A nanobody series against a Paenibacillus GAF domain-containing protein

The target is a GAF domain-containing protein from Paenibacillus, possibly just one domain of it: MKDIIDSLKHFKLTKEIRTLLTQIHPMNKRQSDLYNVFKKLYDSELIGDQELFSLQTRLSLSHYCMTMEEKLNGLLCGAYLFEEDEKRLWFGAGPSIPDGYKEYSHGLDVKMDIPGGAEEPIYLRNTLIVSNIERGEDIVTLNHKKEMMADGFKSYCCTPLEYQGKMIGHTVLFSDQLRDFSGSEIDMFQDHRNQIEKRLSQIKDEIIFILKKSQ

The starting binder is a nanobody (VHH): DVQLVESGGGLVQPGGSLRLSCAASGFTFSEAHMGWFRQAPGKEREFIGAIIPASPVKFYAISEKGRFTISRDNSKNTLYLQMNSLRPEDTAVYYCAKNSGKRSGKPNYYSYWGQGTLVTVSS

In silico complex, binder last:
């Protein structure tokens, strides 16, 4: 939710809307407060139909991540969108992801045939499990590994986001424990997201355009 | 001489489980990047998953949806594939393979292959 609020600061906001934004707690799970802000932006002609749809879709993605964190106790969930032209991953949602990791990973350069975390779910469409980040040096760059460890992560699991053959990006589960990820955990992580993947496939480029402005 | 010998295939009913083994020789198994593939009649070899020993790092094809687990026993130089909730579409020849690099999901990343073991899932 905080990341959606921050992205709205790129619009020429009225005093009323700025006041509403300051009243929304970043950890608030209530979608209605942000929906109210989106409606006011739309009614004021500050955003059009596509921008409204993209903001609503990002809010749904954040809710998906929150639901996964509730169902998968002790794990942090994030979601990233892949920009095909620039070969970059952009932070889409991650309600509990630390700010240090968000800053590092937003706009992360991902090239073809590079082994490691984000590259395998994007190019090869595979789930990736790293049970010990410290020992998995060959999978990500040394700087990426150091950032994950500095944020308290010890293991992670990435799964692709895709819809009808279209690559959208990936989701990630982080743990502060050395661990494997069970088949039932991976199944739950991949399950019940077809509708959000469909919405993302329709509006991904507009969402990325907005996300790039927040840098 | 690198050699890989799969075993444990056979007939199993839908919903059943099966554990495949791959006995490895001719290289340092404890450091090896290993993978499992399968090939149904008339189809190309399909990636199932892979394991890199250091972490370990594991890779699984998205189509498996958590039903399969890769493991290894370095004291026996053996790679395993645990398959649960088997379905008729899992019927295939299953291959273990040794990778020469760090990428996992395509057959051309693998330099050495076993002869395969047949798994048949039918009532």
């Amino acid at each position: 939710m905080k990341d959606i609020i921050d992205s709205l600061k790129h619009f020429k906001l009225t005093k009323e809307i700025r006041t509403l934004l300051t009243q929304i707690h970043p950890m608030n799970k209530r979608q209605s407060d942000l929906y109210n802000v989106f409606k006011k932006l739309y009614d004021s002609e500050l955003i059009g139909d596509q921008e409204l749809f993209s903001l609503q879709t990002r809010l749904s993605l954040s809710h998906y991540c929150m639901t996964m964190e509730e169902k998968l106790n002790g794990l942090l969930c994030g979601a990233y969108l892949f920009e095909e032209d620039e070969k970059r991953l952009w932070f889409g949602a991650g309600p509990s992801i630390p700010d240090g990791y968000k800053e590092y990973s937003h706009g992360l350069d991902v090239k073809m045939d590079i082994p490691g975390g984000a590259e395998e779910p994007i190019y090869l469409r595979n789930t990736l499990i790293v049970s010990n980040i410290e020992r998995g040096e060959d999978i990500v760059t040394l700087n990426h590994k150091k950032e994950m460890m500095a944020d308290g992560f010890k293991s992670y699991c990435c799964t692709p986001l895709e819809y009808q053959g279209k690559m959208i990006g990936h989701t990630v589960l982080f743990s502060d424990q050395l661990r494997d990820f069970s088949g039932s955990e991976i199944d739950m992580f991949q399950d019940h997201r077809n509708q959000i993947e469909k919405r993302l496939s329709q509006i991904k480029d507009e969402i990325i355009f907005i996300l790039k402005k927040s840098q | 001489d690198v050699q890989l010998v799969e075993s444990g295939g056979g007939l199993v009913q839908p919903g059943g489980s099966l554990r495949l083994s791959c006995a490895a020789s001719g290289f340092t198994f404890s450091e090896a990047h290993m993978g499992w593939f399968r090939q149904a009649p008339g189809k190309e070899r399909e990636f199932i998953g892979a394991i890199i020993p250091a972490s370990p790092v594991k890779f699984y094809a998205i189509s498996e949806k958590g039903r399969f687990t890769i493991s290894r026993d370095n004291s026996k130089n053996t790679l395993y594939l645990q398959m649960n909730s088997l379905r008729p579409e899992d019927t295939a020849v299953y291959y273990c393979a040794k990778n020469s690099g760090k990428r996992s999901g395509k057959p051309n990343y693998y330099s050495y292959w076993g002869q395969g073991t047949l798994v048949t899932v039918s009532s």

All structures and binding effects described here are computed, not measured. Numbering runs sequentially along each chain and follows no antibody scheme. Of the residues named below, those numbered 112 and up are the target's, and the rest are the binder's.

The site centers on a target strand, Thr127 to Val130, and the following loop, Ser131 to Ile139. The binder's CDR2 and adjoining framework run alongside, with Pro56, Lys58 and Tyr60 making backbone-to-backbone hydrogen bonds to Ser131, Ile129 and Thr127, respectively. Lys58 also forms a salt bridge with the target's Asp180, while in CDR3 Lys102 rests against its Pro115. Each trial makes one or two swaps in the parent, the best design so far.

Trial 1 makes Ala54Ser and Pro56Tyr in CDR2, where the alanine's backbone bonds to the target's Arg135 and the proline's to Ser131. Predicted binding is much stronger, and this variant becomes the parent. Tyr56 keeps the backbone pairing, adds another bond to Ser131 and lies against Asn132 and Arg135. Ser54 has no steady contact, and Ser55 loses its bonds to the target backbone. The aromatic ring covering the loop is the likelier source of the gain, though the two swaps are not separated.

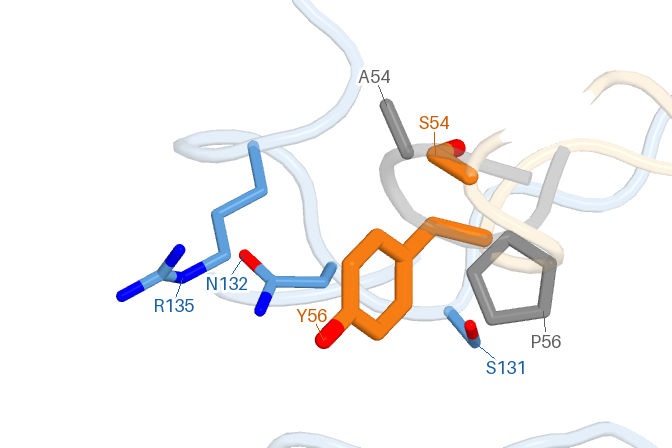
Pro56Tyr and Ala54Ser, with old side chains in gray and new ones in orange, beside the target's Ser131, Asn132 and Arg135 in blue. The close-ups each come from a single predicted structure, whose polar contacts are dashed; a bond that most other predictions lack is treated as absent in the text.

Trial 2 pairs Val57Met with Lys58Gln. The valine sits against the target's Val130 and Ile139, and the lysine reaches Asp180. The pair comes out far behind in the prediction. Met57 retains only Ile139, while Gln58 keeps the backbone pairing and touches Ile129 but offers Asp180 just a neutral hydrogen bond. Lost charge attraction and a poorer hydrophobic fit could both contribute.

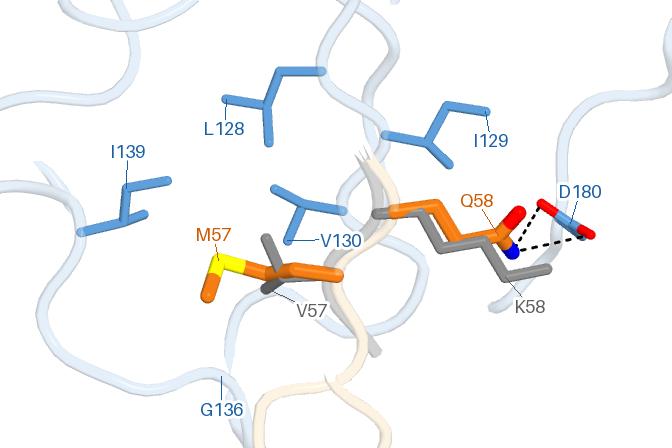
Val57Met and Lys58Gln near the target's Ile129, Val130, Ile139 and Asp180.

In trial 3, Tyr56Val replaces the ring lying on Asn132 and Arg135, and Lys102Arg alters the CDR3 contact with Pro115. The predicted effect is negative. Val56 preserves the bonds to Ser131 and still meets Asn132, but falls short of Arg135, and Arg102 only grazes Pro115 and Asp138. Thinner packing at either position may be responsible.

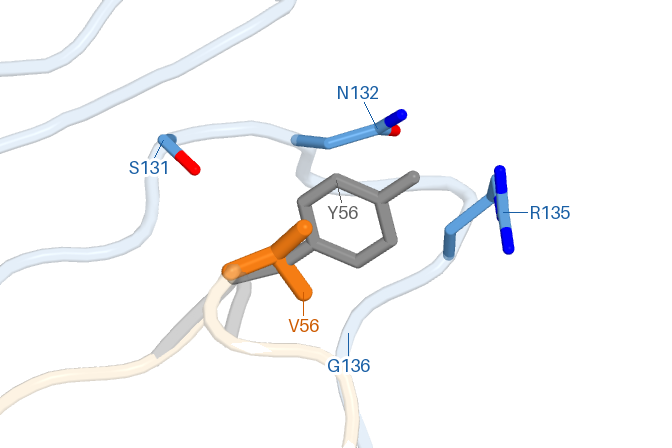
Tyr56Val beside the target's Ser131, Asn132, Arg135 and Gly136.

Trial 4 combines Lys58Arg, at the Asp180 salt bridge, with Gly105Asn, at a CDR3 residue that brushes Glu120, Leu124 and Asn126. Predicted binding is essentially unchanged, so the parent stays. Arg58 keeps both the bridge and the backbone pairing, suggesting that either positive side chain can serve. Asn105 bonds to the backbone of Leu124, a gain perhaps offset as CDR3 loses contacts with Met112, Pro115 and Glu120.

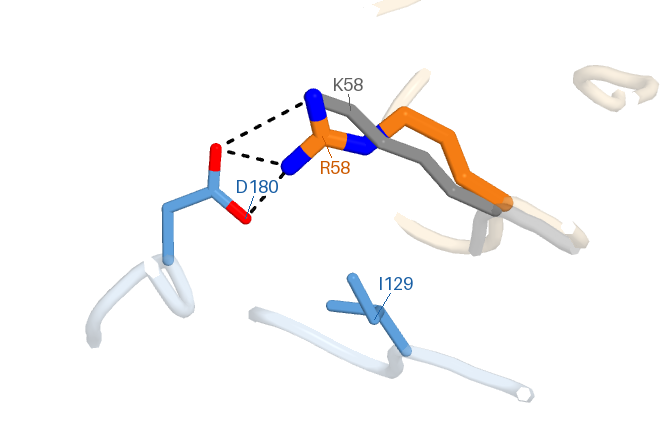
Lys58Arg with the target's Ile129 and Asp180.

Trial 5 makes Tyr56Asp and Lys58Thr, replacing the ring on the target loop and the partner of Asp180. This is computed to be strongly unfavorable. No reliable pose emerges, so new contacts cannot be read, but threonine has no charge with which to replace the salt bridge.

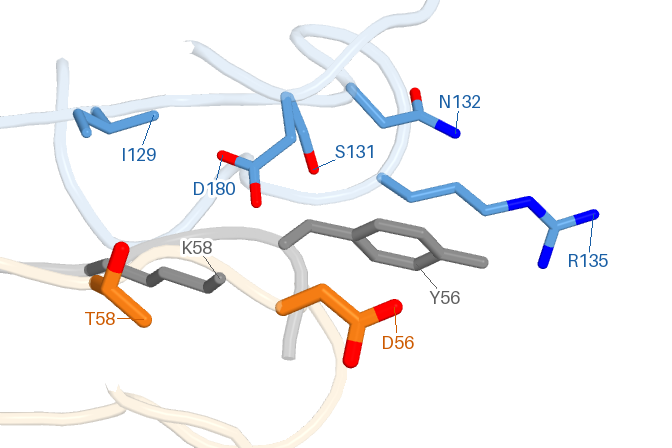
Tyr56Asp and Lys58Thr, laid onto the parent's pose, near the target's Ser131, Arg135 and Asp180.

Trial 6 couples Tyr56Ser, at the Asn132 and Arg135 contact, with Phe59Ile, whose original ring leans on Glu120 and Leu128. The swaps are expected to reduce affinity. Ser56 holds only the backbone bonds to Ser131, and Ile59 touches Glu120 and Asn126 but leaves Leu128. The smaller side chains probably cover the target less well than the two rings.

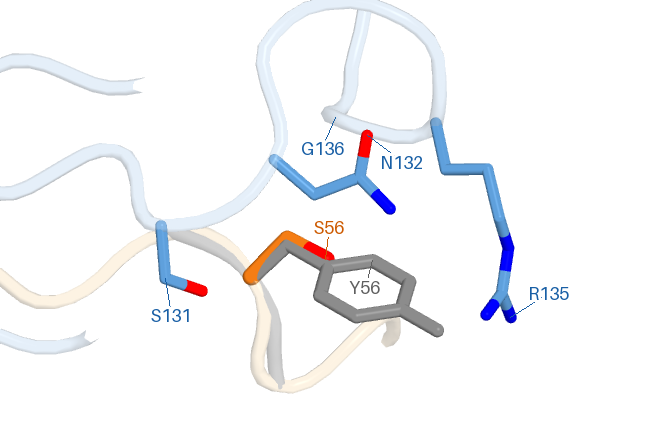
Tyr56Ser alongside the target's Ser131, Asn132, Arg135 and Gly136.

Val57Tyr and Lys58Met, in trial 7, change the residue on Val130 and Ile139 and the one bridging to Asp180. Predicted binding is far weaker, and the binder's placement is uncertain. Methionine has roughly lysine's reach without its charge, and tyrosine may be too bulky for the valine's place.

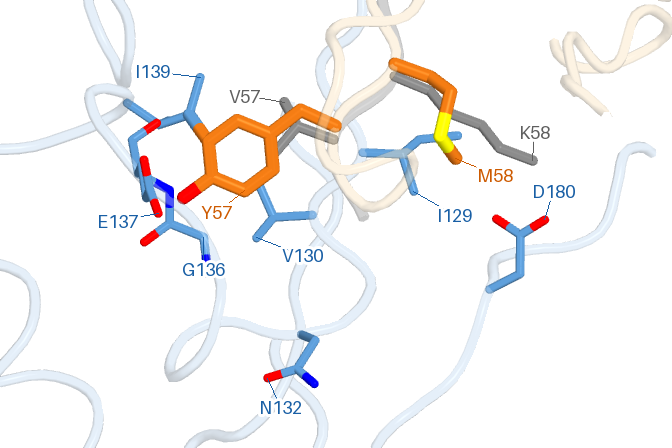
Val57Tyr and Lys58Met among the target's Ile129, Val130, Ile139 and Asp180.

Trial 8 makes Lys58Asn and Phe59Lys, at the contacts with Asp180 and with Glu120 and Leu128, respectively. The predicted effect is strongly negative, with no dependable model of the complex. Neighboring side chains on a strand point opposite ways, so a lysine at 59 is unlikely to stand in for the one at 58.

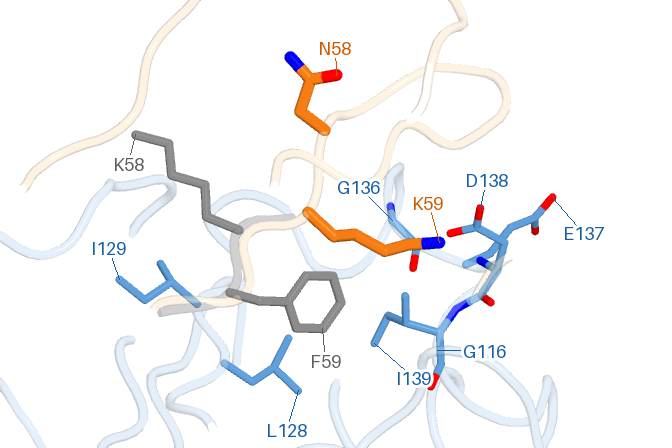
Lys58Asn and Phe59Lys, laid onto the parent's pose, near the target's Leu128, Ile129 and Ile139.

Trial 9 puts Val57Trp at the Val130 and Ile139 patch and Lys58Leu opposite Asp180. This variant falls far behind in the prediction and cannot be placed with confidence. As in trial 7, crowding at 57 and the missing charge at 58 are both plausible causes.

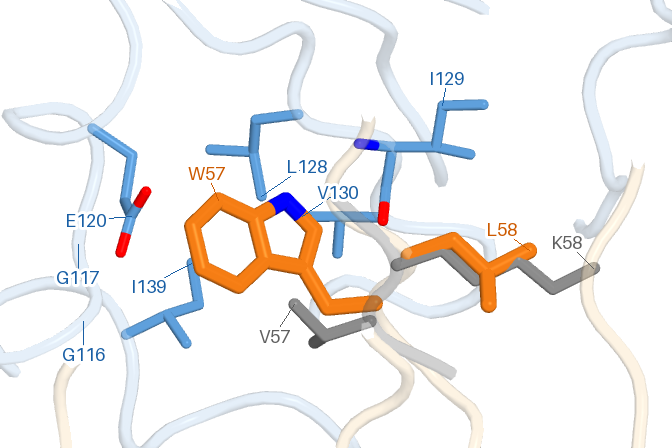
Val57Trp and Lys58Leu, laid onto the parent's pose, with the target's Leu128, Ile129, Val130 and Ile139.

In trial 10, Ser54Lys changes a residue without a steady partner, and Tyr56Asp replaces the ring on Asn132 and Arg135. Together they are expected to reduce affinity sharply. Lys54 merely skims Arg135 and Glu137. Asp56 keeps the backbone pairing and Asn132, but loses Arg135 and the additional bond to Ser131, which suggests that the trouble lies at 56.

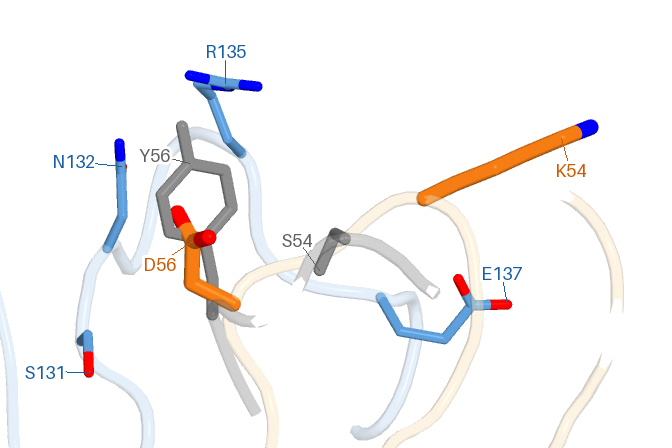
Ser54Lys and Tyr56Asp beside the target's Ser131, Asn132, Arg135 and Glu137.

Trial 11 makes Tyr56Asp alone, at that same loop contact. Predicted binding is again much weaker, so this swap suffices for a large penalty. Asp56 loses the same contacts as before and forms no salt bridge with Arg135. A short carboxylate probably pays to shed water here while replacing little of the ring's packing. A nearby opposite charge does not guarantee an ion pair.

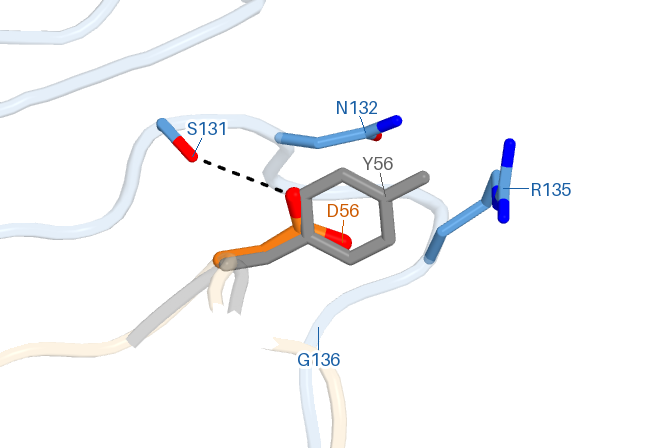
Tyr56Asp with the target's Ser131, Asn132, Arg135 and Gly136.

Trial 12 brings together Val57Tyr and Lys58Gln, where the parent touches Val130 and Ile139 and bridges to Asp180. The combination is computed to be highly unfavorable and yields no trustworthy pose. It repeats the pattern of enlarging 57 while neutralizing 58, and the cost cannot be divided between them.

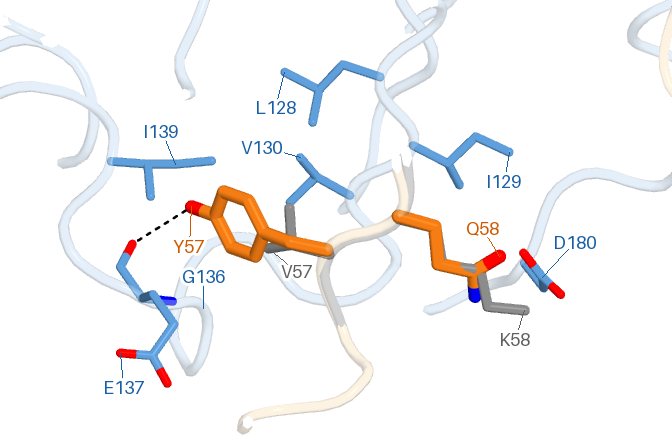
Val57Tyr and Lys58Gln near the target's Ile129, Val130, Ile139 and Asp180.

Trial 13 makes Tyr56Asn and Phe59Lys, replacing the ring on Asn132 and Arg135 and the ring on Glu120 and Leu128. The prediction puts it far behind the parent. Asn56 loses Arg135, yet Lys59 keeps both neighbors and forms a salt bridge with Glu120, and Lys102 gains another with Asp138. These bridges may be worth less than the aromatic packing and the CDR3 contacts lost at Pro115, Glu120 and Leu124, though the contacts do not fully explain so large a drop.

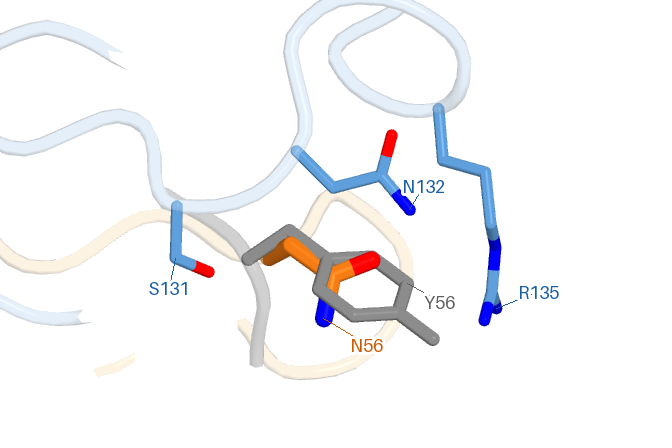
Tyr56Asn beside the target's Ser131, Asn132 and Arg135.

Trial 14 is the single CDR3 swap Ser104Tyr. The serine hydrogen-bonds to the target's Glu120 through both backbone and side chain. The predicted effect is positive, and Tyr104 joins Ser54 and Tyr56 in the parent. The ring gives up those bonds and settles against Ile122, so covering a hydrophobic side chain seems to be worth more here. The wider interface shifts too: Val57 gains Gly136, Ile62 gains Glu162 and Phe59 trades Glu120 for Ile139, while CDR3 releases Met112 and Pro115.

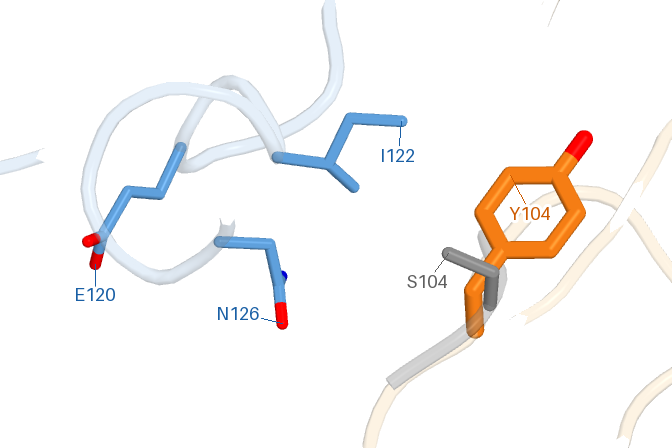
Ser104Tyr with the target's Glu120, Ile122 and Asn126.

Trial 15 combines His33Thr, at a CDR1 residue with no steady target contact, and Tyr56Val, where the ring now covers Gly136 as well as Asn132 and Arg135. Predicted binding is far weaker. Val56 retains only the backbone pairing and Asn132, and Ser54 loses a backbone bond to Glu137 that it makes in this parent. Removing the ring probably matters, but an indirect effect of Thr33 cannot be excluded.

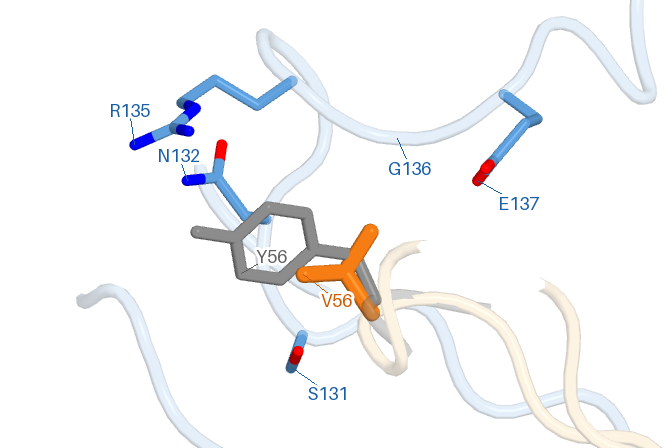
Tyr56Val alongside the target's Asn132, Arg135, Gly136 and Glu137.

In trial 16, Tyr56Ser replaces the same ring, and Lys102Ser changes a residue that no longer has a steady partner. The pair is computed to be unfavorable. Ser102 stays unengaged. Ser56 keeps Ser131 and Asn132 and bonds to the backbone of Arg135, but the packing against Arg135 and Gly136 goes, as do Ser54's bonds to Glu137. A new hydrogen bond apparently does not replace the ring's broad contact.

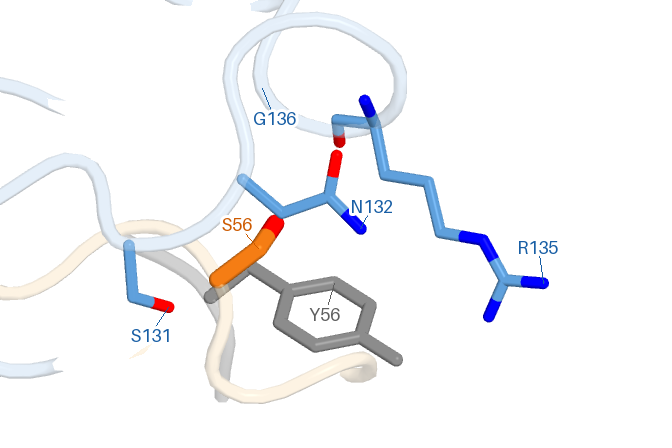
Tyr56Ser near the target's Ser131, Asn132, Arg135 and Gly136.

Trial 17 makes His33Ala and Ile52Leu. The histidine has no lasting contact with the target, and the CDR2 isoleucine rests on Glu137. The swaps are expected to enhance affinity, and both pass into the parent. Ala33 likewise has no steady partner, Leu52 still rests on Glu137, and Phe59 loses Ile139, so the contacts do not explain the gain. The binder's own loops may fit together better, but neither swap can be credited alone.

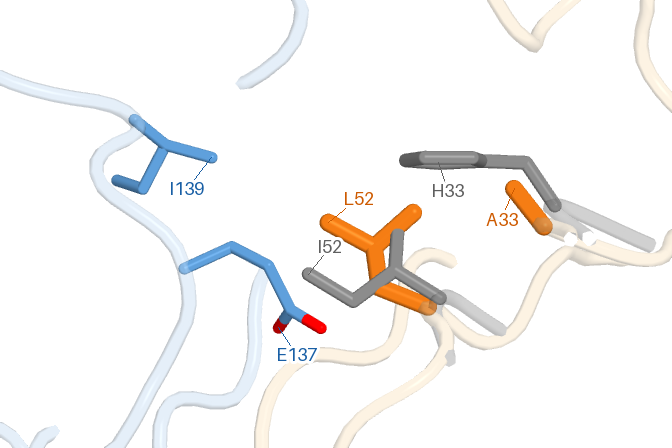
Ile52Leu and His33Ala with the target's Glu137 and Ile139.

Trial 18 makes Ser54Asn, where the serine bonds to Glu137 through both backbone and side chain. The variant comes out about level in the prediction, and the parent keeps serine. Asn54 bonds to Glu137 and to the backbone of Arg135, which looks like an even exchange of polar contacts.

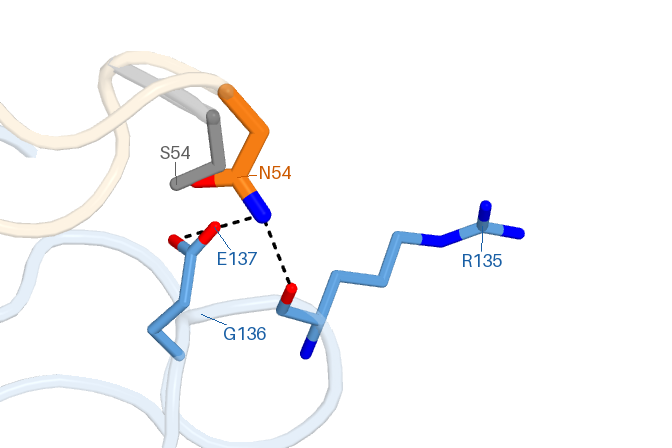
Ser54Asn beside the target's Arg135, Gly136 and Glu137.

The best design overall is that of trial 17, with predicted binding far stronger than the start's and a confidently modelled interface. It carries His33Ala, Ile52Leu, Ala54Ser, Pro56Tyr and Ser104Tyr: DVQLVESGGGLVQPGGSLRLSCAASGFTFSEAAMGWFRQAPGKEREFIGAILPSSYVKFYAISEKGRFTISRDNSKNTLYLQMNSLRPEDTAVYYCAKNSGKRYGKPNYYSYWGQGTLVTVSS

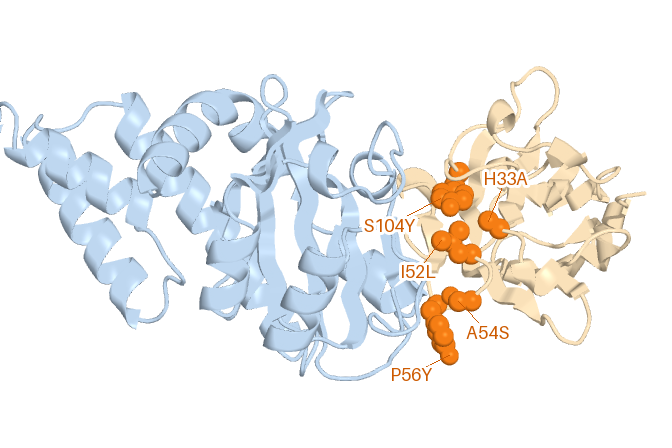
The whole final complex, with the target in pale blue, the binder in pale orange and the side chains that differ from the start as orange spheres.

The predictions favor a binder whose backbone at 56, 58 and 60 pairs with the target's Ser131, Ile129 and Thr127. Along that stretch they favor tyrosine at 56 to cover Asn132, Arg135 and Gly136, a compact valine at 57 against Val130 and Ile139, lysine or arginine at 58 for Asp180, and phenylalanine at 59 against Leu128 and Ile122. The preferences at 57 to 59 rest on paired swaps and are less firmly assigned. Around this core, they favor tyrosine at 104 on Ile122, serine or asparagine at 54 to bond with Glu137, and Leu52 together with Ala33. The final model also has Ile62 against Asn126, Pro160 and Glu162, and Arg103 in a salt bridge with Glu119.

The predictions argue against small side chains at 56, especially aspartate, against added bulk at 57 combined with a neutral 58, and against giving up the rings at 56 and 59 together, even when new salt bridges appear in return.